Q: The starting design is a 65-residue minibinder against a bacterial DUF58 domain-containing protein.

Target: MAETTTPAQAPRRFIDPEILLRISNLELIARKVVEGFISGLHKSPYKGFSVEFMEYRPYIQGDDLKRIDWKLYARTDRYYIKEFEEETNANCHLLVDISNSMAYTTTKMTKLEYGFFLAAALAYFVVRQRDSVGMYFFDDKIVDRIPPKSTSGHLHTILGKLEMAQLGLKTAMGKPFHEIAESIKKRGIVIIISDLLDDPEEIVSGLKHFRFDGNDVIIFHILDPFETAYKFKDIVELEDMETGEKMILLPEAAREVYLYNLERFRSIIKKNCGLLSIDYNIITTDQPLDFALFHYLAGRSKRK

Starting binder: MEIIITAERTPSGTARAQVDEDSADDPEKAQTAFEYVRFFLESGGFPRRRPRRFRVRFLDEEERR

Predicted structure:
């Protein structure tokens, strides 16, 4: 099976025209998602009015006049300071799970492909907001990392890495969140894109590490729609091909245990995310990508 | 119909699995086989780390007895 495949870790000396075209298509998709989202915000200027008040304060004599929001002044006839305009650029760290479980699907798109499109849209949006974006690919270890930067050339580096990414190793176990947290040098917003197939206590331990280091955390828990429905109807015989041992698995018994464990897992993660002030979102591969952009904006606002 | 799954149980008790592409013509059956192997491994069905190959055979009504 692997005898004809060239190892993907070798960098190319000349950019393959097909790969270059795929990078351009990914950027176009990300741009369309982001521009559609921004257009929606523009059409409803008063919809964010309460959010604007949470991010602004009245001007006080002595404040830097360049920080006054003249658009808000034109609407209200009052001077307001955008509270976060003088903050440094935010650092966004995209943690993209590439473990084997991300590759399988019952729909048009794998969890991995969805995660890559989501990461591309977020990266494009982060750079458009003049923030820095970095990225980690991981399975049971850090497979690749790109430090945060905000230049336009860096966006193409991120998109190129997404297009060249390969499925992780079959021996993946656990999520290396502690190792990732230790390698993050500039605290910021950590965005986790993963199916979270790990012991919930190990996940929570890693999430605590990110939070205690001062990072805001957003989780996109990616599921296939089949995983949420659990429509098993078949009886199967499972055979271990090494030993010949066989077992009959019944859908009703398996369904009960699966749904119980899923709900228990969700409850543990949701409860701990609430305690840690982590934005935990379940998203299925059939949902629109602009959902994530809204959550990034909310998380960026919380970095007061 | 038979689907081949390569899978392993991690030390934390979770399972990782992959459908062998050559055996997966029906996406729903492939997902079902994938989830059954995960369920089996996470329930303690095989004790140690090492990728193993499983044959998943879907039983018809007569074989269910």
């Amino acid at each position: 099976m692997a005898e004809t495949t060239t190892p993907a870790q070798a960098p190319r000396r000349f950019i393959d025209p097909e790969i270059l075209l795929r990078i351009s298509n990914l950027e176009l998709i990300a741009r369309k998602v982001v521009e559609g989202f921004i257009s929606g915000l523009h059409k409803s200027p008063y919809k964010g009015f309460s959010v604007e008040f949470m991010e602004y304060r009245p001007y006080i004599q002595g404040d830097d006049l360049k920080r006054i929001d003249w658009k808000l002044y034109a609407r209200t006839d009052r001077y307001y300071i955008k509270e976060f305009e003088e903050e440094t650029n935010a650092n966004c760290h995209l943690l993209v799970d590439i473990s084997n479980s991300m590759a399988y699907t019952t729909t048009k798109m794998t969890k991995l492909e969805y995660g890559f499109f989501l990461a591309a849209a977020l990266a494009y949006f982060v750079v458009r907001q003049r923030d820095s974006v970095g990225m980690y690919f991981f399975d049971d270890k850090i497979v690749d990392r790109i430090p945060p930067k905000s230049t336009s050339g860096h966006l193409h580096t991120i998109l190129g890495k997404l297009e060249m990414a390969q499925l992780g190793l079959k021996t993946a176990m656990g999520k290396p969140f502690h190792e990732i947290a230790e390698s993050i040098k500039k605290r910021g917003i950590v965005i986790i894109i993963s199916d979270l197939l790990d012991d919930p206590e190990e996940i929570v331990s890693g999430l605590k590490h990110f939070r205690f280091d001062g990072n805001d955390v957003i989780i996109f828990h990616i599921l296939d729609p089949f995983e949420t429905a659990y429509k098993f109807k078949d009886i199967v015989e499972l055979e271990d091909m090494e030993t010949g041992e066989k077992m009959i698995l019944l859908p009703e018994a398996a369904r009960e245990v699966y749904l119980y464990n899923l709900e228990r897992f969700r409850s543990i993660i949701k409860k701990n995310c609430g305690l840690l002030s982590i934005d935990y979102n379940i998203i299925t591969t059939d949902q629109p990508l602009d959902f994530a952009l809204f959550h990034y904006l909310a998380g960026r606002s919380k970095r007061k | 119909m038979e689907i081949i799954i390569t899978a392993e149980r991690t030390p934390s008790g979770t399972a990782r699995a992959q459908v062998d592409e050559d055996s997966a013509d029906d996406p729903e059956k492939a997902q079902t086989a994938f989830e059954y192997v995960r369920f089996f491994l996470e329930s303690g069905g095989f004790p140690r780390r090492r990728p193993r190959r499983f044959r998943v055979r879907f039983l018809d009504e007569e074989e269910r007895r």

How does it sit on the target?

A: The binder's third strand pairs with the target backbone along Ile235 to Met241. Its helix lays Tyr36, Phe39 and Phe40 on a hydrophobic target surface that includes Phe232, Leu238, Leu249 and Ala254. Residue numbers above 65 always belong to the target, and the lower ones here to the binder. All structures and binding outcomes here are predicted, not measured.

Q: What does R16Y/R49M/R52N do in the first trial?

A: Computed binding is about level, so the start remains the parent sequence, the best design so far. Binder Asn52 replaces salt bridges to target Asp240 and Glu242 with a hydrogen bond to Asp240. Position 16 only grazes the target before and after, and 49 makes no lasting contact.

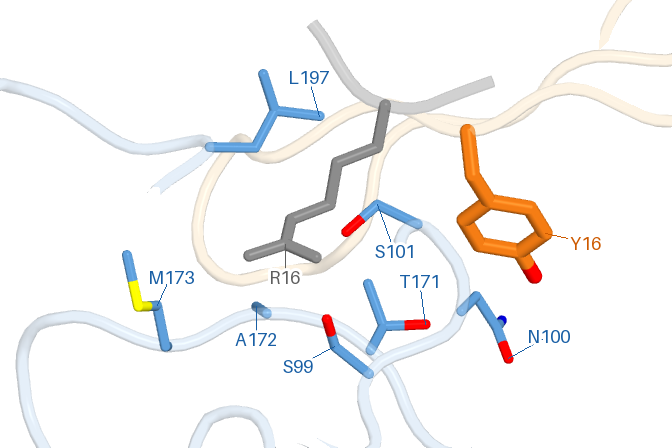
R16Y near target Asn100, Thr171 and Met173, with the old side chain gray, the new one orange and target residues blue. Dashes in these pictures mark polar contacts in a single prediction; the description keeps to bonds found in a majority of the models.

Q: And Q18T/R53E?

A: Predicted binding hardly moves, and neither substitution is kept. Binder Thr18 just brushes target Thr171. Glu53 retains arginine's packing and backbone hydrogen bond with target Met241, which may explain why reversing the charge is tolerated.

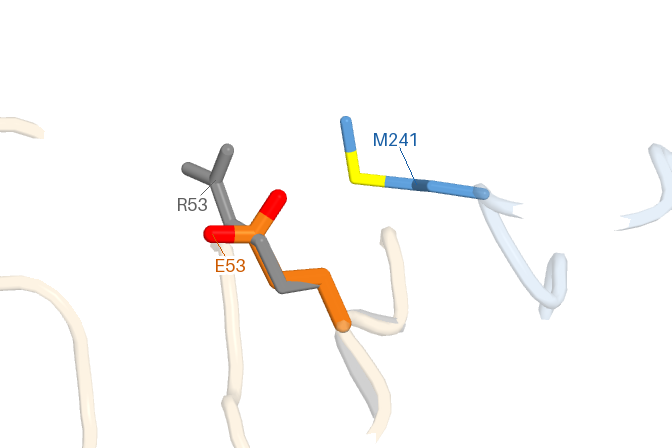
R53E beside target Met241, with the old binder overlaid on the new pose.

Q: How does Q18Y/R50N/R57F fare?

A: It is predicted to impair binding. In the parent sequence, Arg50 and Arg57 form salt bridges with target Glu242 and Glu237, which neutral replacements cannot do. The variant cannot be placed reliably, however, so the cause is uncertain.

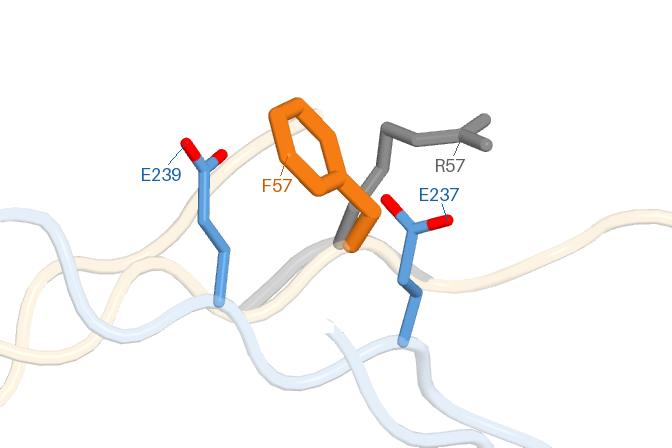
R57F near target Glu237 and Glu239, with the variant overlaid on the earlier design's pose.

Q: What about T32E/E35H, in the helix?

A: Computed binding goes up, and this becomes the parent sequence. Binder Glu35 sits close to the similarly charged target Glu227, whereas His35 hydrogen-bonds to Glu227 and Tyr258 and nestles among Phe226, Tyr230 and Phe232. Binder Glu32 adds hydrogen bonds to the backbone of Lys233 and Asp234, despite the latter's negative charge. Relieving repulsion at 35 plausibly helps, but neither substitution is tested alone.

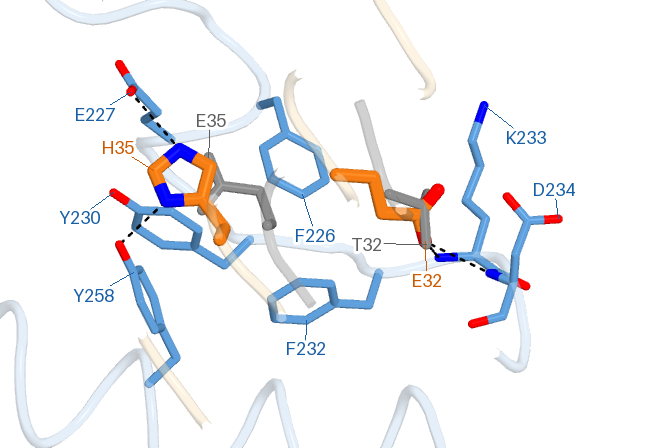
T32E/E35H among target Glu227, Phe232, Lys233, Asp234 and Tyr258.

Q: What follows from E32M/F54N?

A: Computed binding goes down. Binder Met32 touches target Phe226 but gives up glutamate's hydrogen bonds to the backbone. In the third strand, Asn54 still meets target Leu238 but loses Asp240. Either loss could matter.

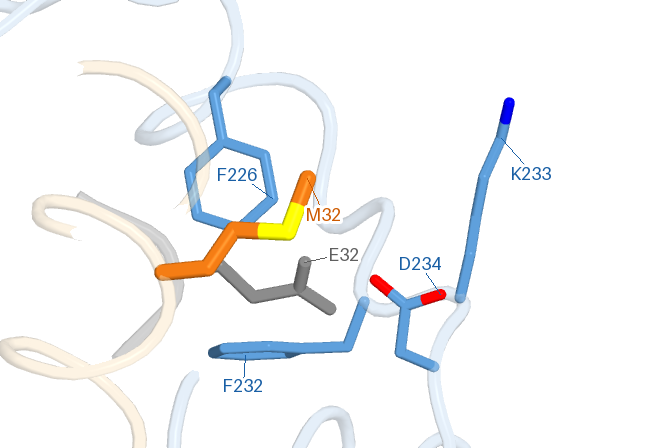
E32M with target Phe226, Phe232, Lys233 and Asp234.

Q: And the trial with A30G/F34N/F58Y?

A: This set is predicted to impair binding. In the binder's helix, Gly30 loses target Tyr104, and Asn34 only skims Leu197, where phenylalanine rests against both Leu197 and Ser101. Tyr58 keeps the same partners, Asp234 and Val236. Lost packing is a likely cause, and glycine may also loosen the helix.

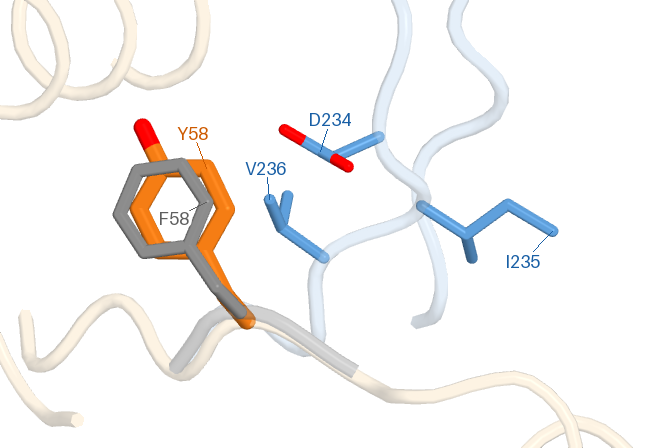
F58Y beside target Asp234, Ile235 and Val236.

Q: What happens with E32R/Y36A?

A: Computed binding falls, and the binder shifts position. Arg32 gains a salt bridge to target Asp234, but both substitutions remove hydrogen bonds to the target backbone. The small Ala36 also fails to reach Leu249 and Ala254. The new charge pair apparently cannot compensate.

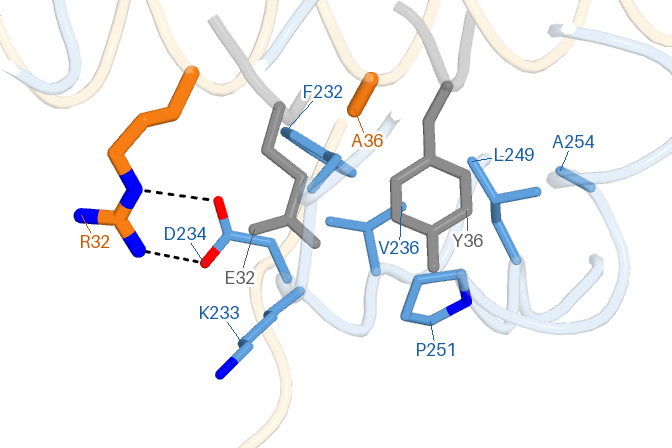
E32R/Y36A with target Phe232, Asp234, Val236, Leu249 and Ala254.

Q: How about V19R/L59R?

A: The pair is predicted to impair binding. In the binder's second strand, Arg19 loses valine's packing against target Tyr104 and its backbone hydrogen bond to Asn100. Arg59, just past the third strand, keeps its backbone bond to Ile235 but loses leucine's packing along Ile235 to Glu237. Both sites seem better suited to nonpolar side chains.

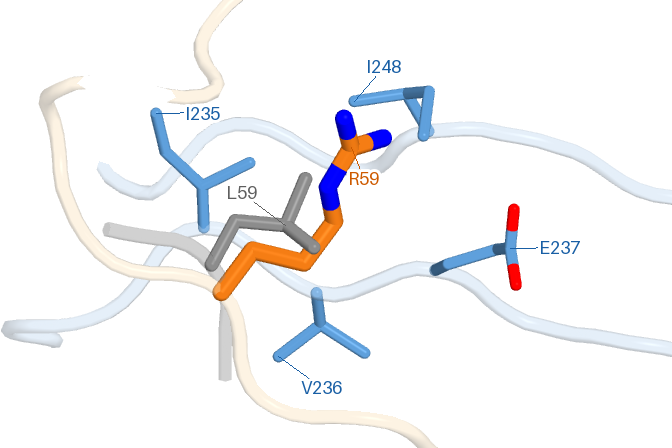
L59R near target Ile235, Val236, Glu237 and Ile248.

Q: What does A24G/R52V do?

A: It leaves computed binding about the same, and the parent sequence stands. Binder Gly24 loses a loop contact with target Tyr104, while Val52 touches Asp240 without arginine's salt bridges. As in the first trial, those bridges look dispensable.

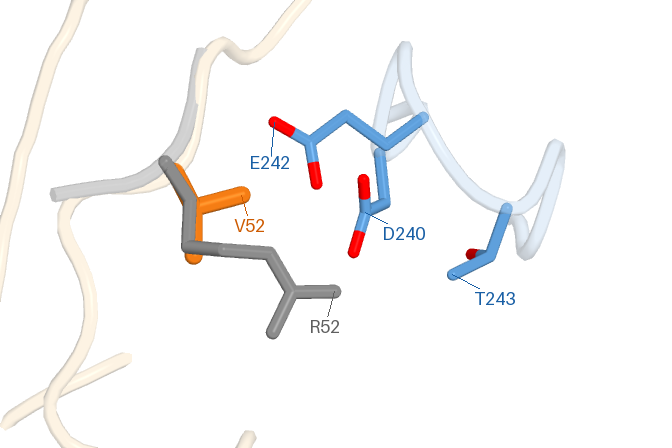
R52V beside target Asp240, Glu242 and Thr243.

Q: And E21P alone?

A: No real change is predicted, so it is not kept. This binder loop position lies at the fringe of the interface, and both glutamate and proline merely graze target Tyr104.

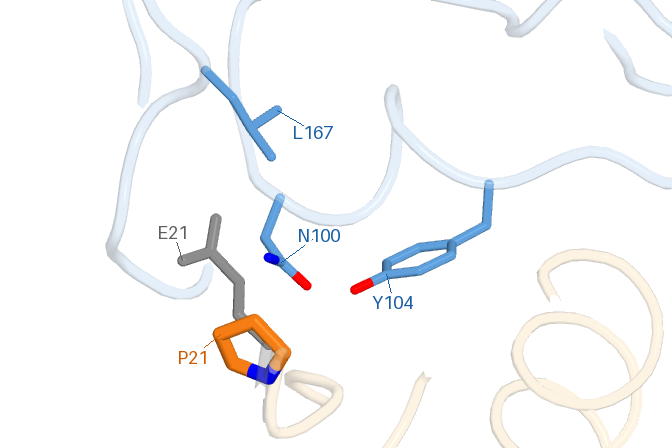
E21P near target Asn100, Tyr104 and Leu167.

Q: What about Q31L?

A: It is predicted to improve binding and joins the parent sequence. Leu31, in the helix, keeps glutamine's contacts with target Tyr104, Thr105 and Asp224 and adds Phe226, while binder His35 now reaches Leu197. The gain belongs to this one substitution, probably because a nonpolar side chain fits better between the aromatic rings.

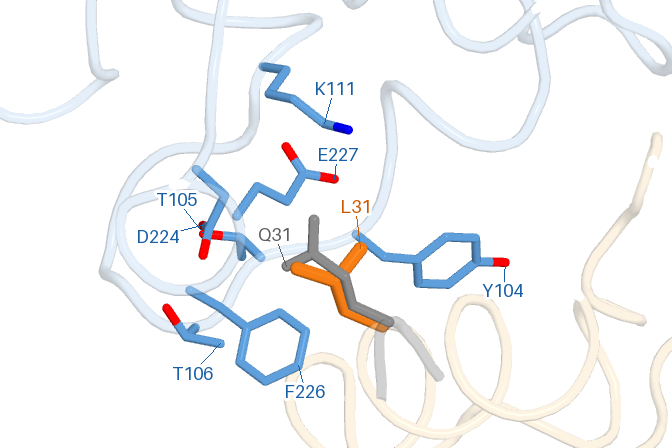
Q31L among target Tyr104, Thr105, Asp224 and Phe226.

Q: How does F39I/F40A/R50E compare?

A: Computed binding goes up, and all three are carried forward. Binder Ile39 holds on to target Ala254, Val257 and Tyr258 and adds Tyr230. Ala40 gives up most of the packing against Leu238, Met247 and Leu249, and Glu50 loses the loop's salt bridge to Glu242. Meanwhile, binder Val37 reaches Leu238, and Leu31 trades Phe226 for Glu227 and Phe232. Smaller side chains may let the helix settle differently, but the contacts do not fully explain the gain.

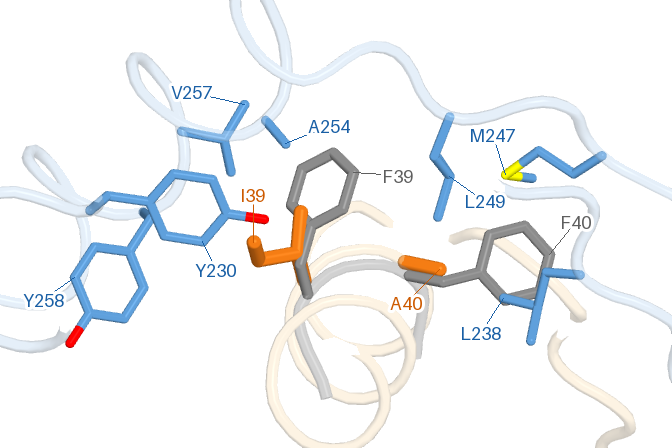
F39I/F40A with target Tyr230, Leu238, Met247, Leu249 and Tyr258.

Q: And R16K/L31K?

A: Computed binding goes down sharply. In the second strand, binder Lys16 loses the salt bridge that arginine now makes with target Asp198. Lys31 pairs with Glu227, but sheds much of leucine's packing and lies near the positive target Lys111. This fits a nonpolar preference at 31, though position 16 may share the blame.

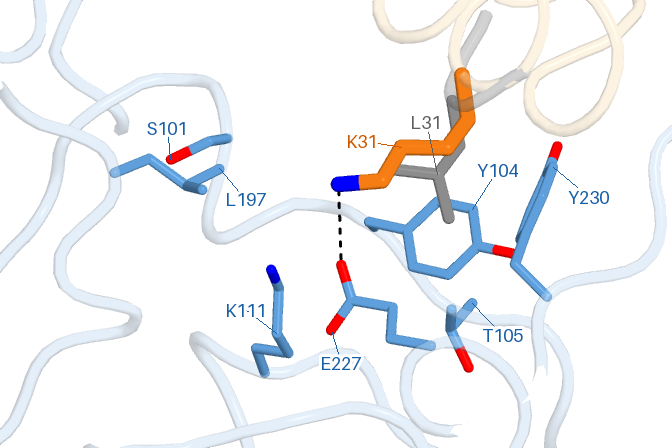
L31K among target Tyr104, Thr105, Lys111 and Glu227.

Q: What comes of I4W/R55K?

A: Predicted binding is essentially unchanged, and the parent sequence stays. Binder Trp4, in the first strand, leans on target Met241 as isoleucine does. Lys55 preserves both the backbone hydrogen bond and the salt bridge to Glu239.

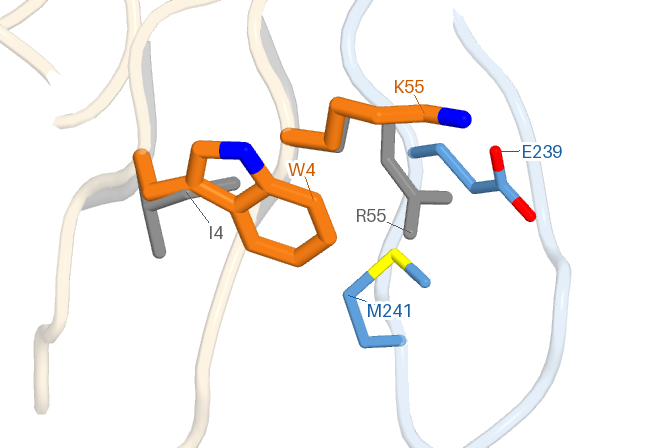
I4W/R55K beside target Glu239 and Met241.

Q: And F46K/F58Y?

A: These substitutions are predicted to impair binding. Binder Phe46 reaches from a loop to target Leu238, Asp240, Glu245 and Met247, while lysine finds no stable partner. Tyr58 again keeps its contacts, which points to position 46. Still, both variants carrying F58Y fare worse, so it cannot be cleared.

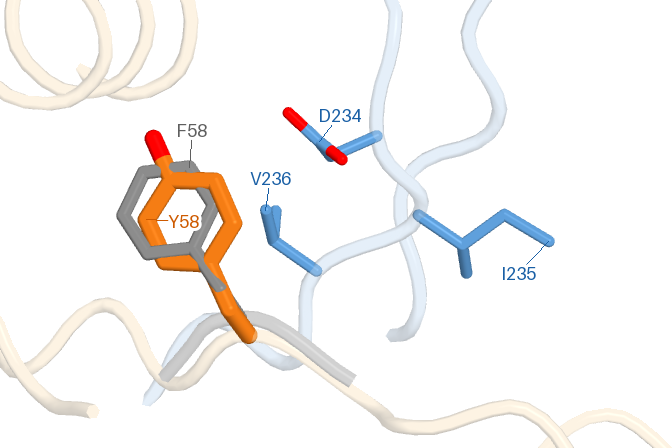
F58Y against target Asp234, Ile235 and Val236.

Q: Which design is best overall?

A: The one carrying Q31L/T32E/E35H/F39I/F40A/R50E. Its computed binding is far better than the start's, and its interface is modelled with confidence.

Final binder: MEIIITAERTPSGTARAQVDEDSADDPEKALEAFHYVRIALESGGFPRREPRRFRVRFLDEEERR

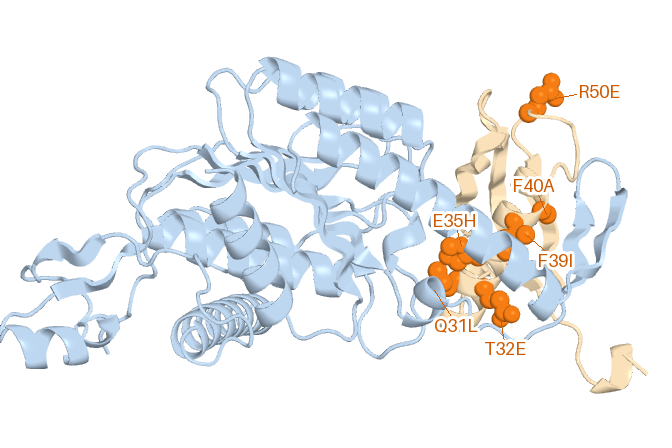
The final complex, with the target pale blue, the binder pale orange and side chains that differ from the start as orange spheres.

Q: What does this target want from a binder?

A: The predictions favor a closely fitted helix beside a strand paired with target Ile235 to Met241. On the helix, they favor leucine at 31 against target Tyr104, glutamate at 32 bonding to the target backbone, histidine at 35 facing Glu227, and tyrosine at 36. The smaller Ile39 and Ala40 do well alongside Glu50. Hydrophobic packing from binder Val19, Ala30, Phe34, Phe46, Phe54 and Leu59 appears worth keeping, while 4, 21, 52 and 53 tolerate the replacements tried.

The predictions disfavor positive side chains at 19, 31, 32, 46 and 59, an acid at 35, and trading the rings at 34, 36 or 54 for small or polar groups. Of the gains, only Q31L is isolated, so the other preferences are inferred from substitutions made together.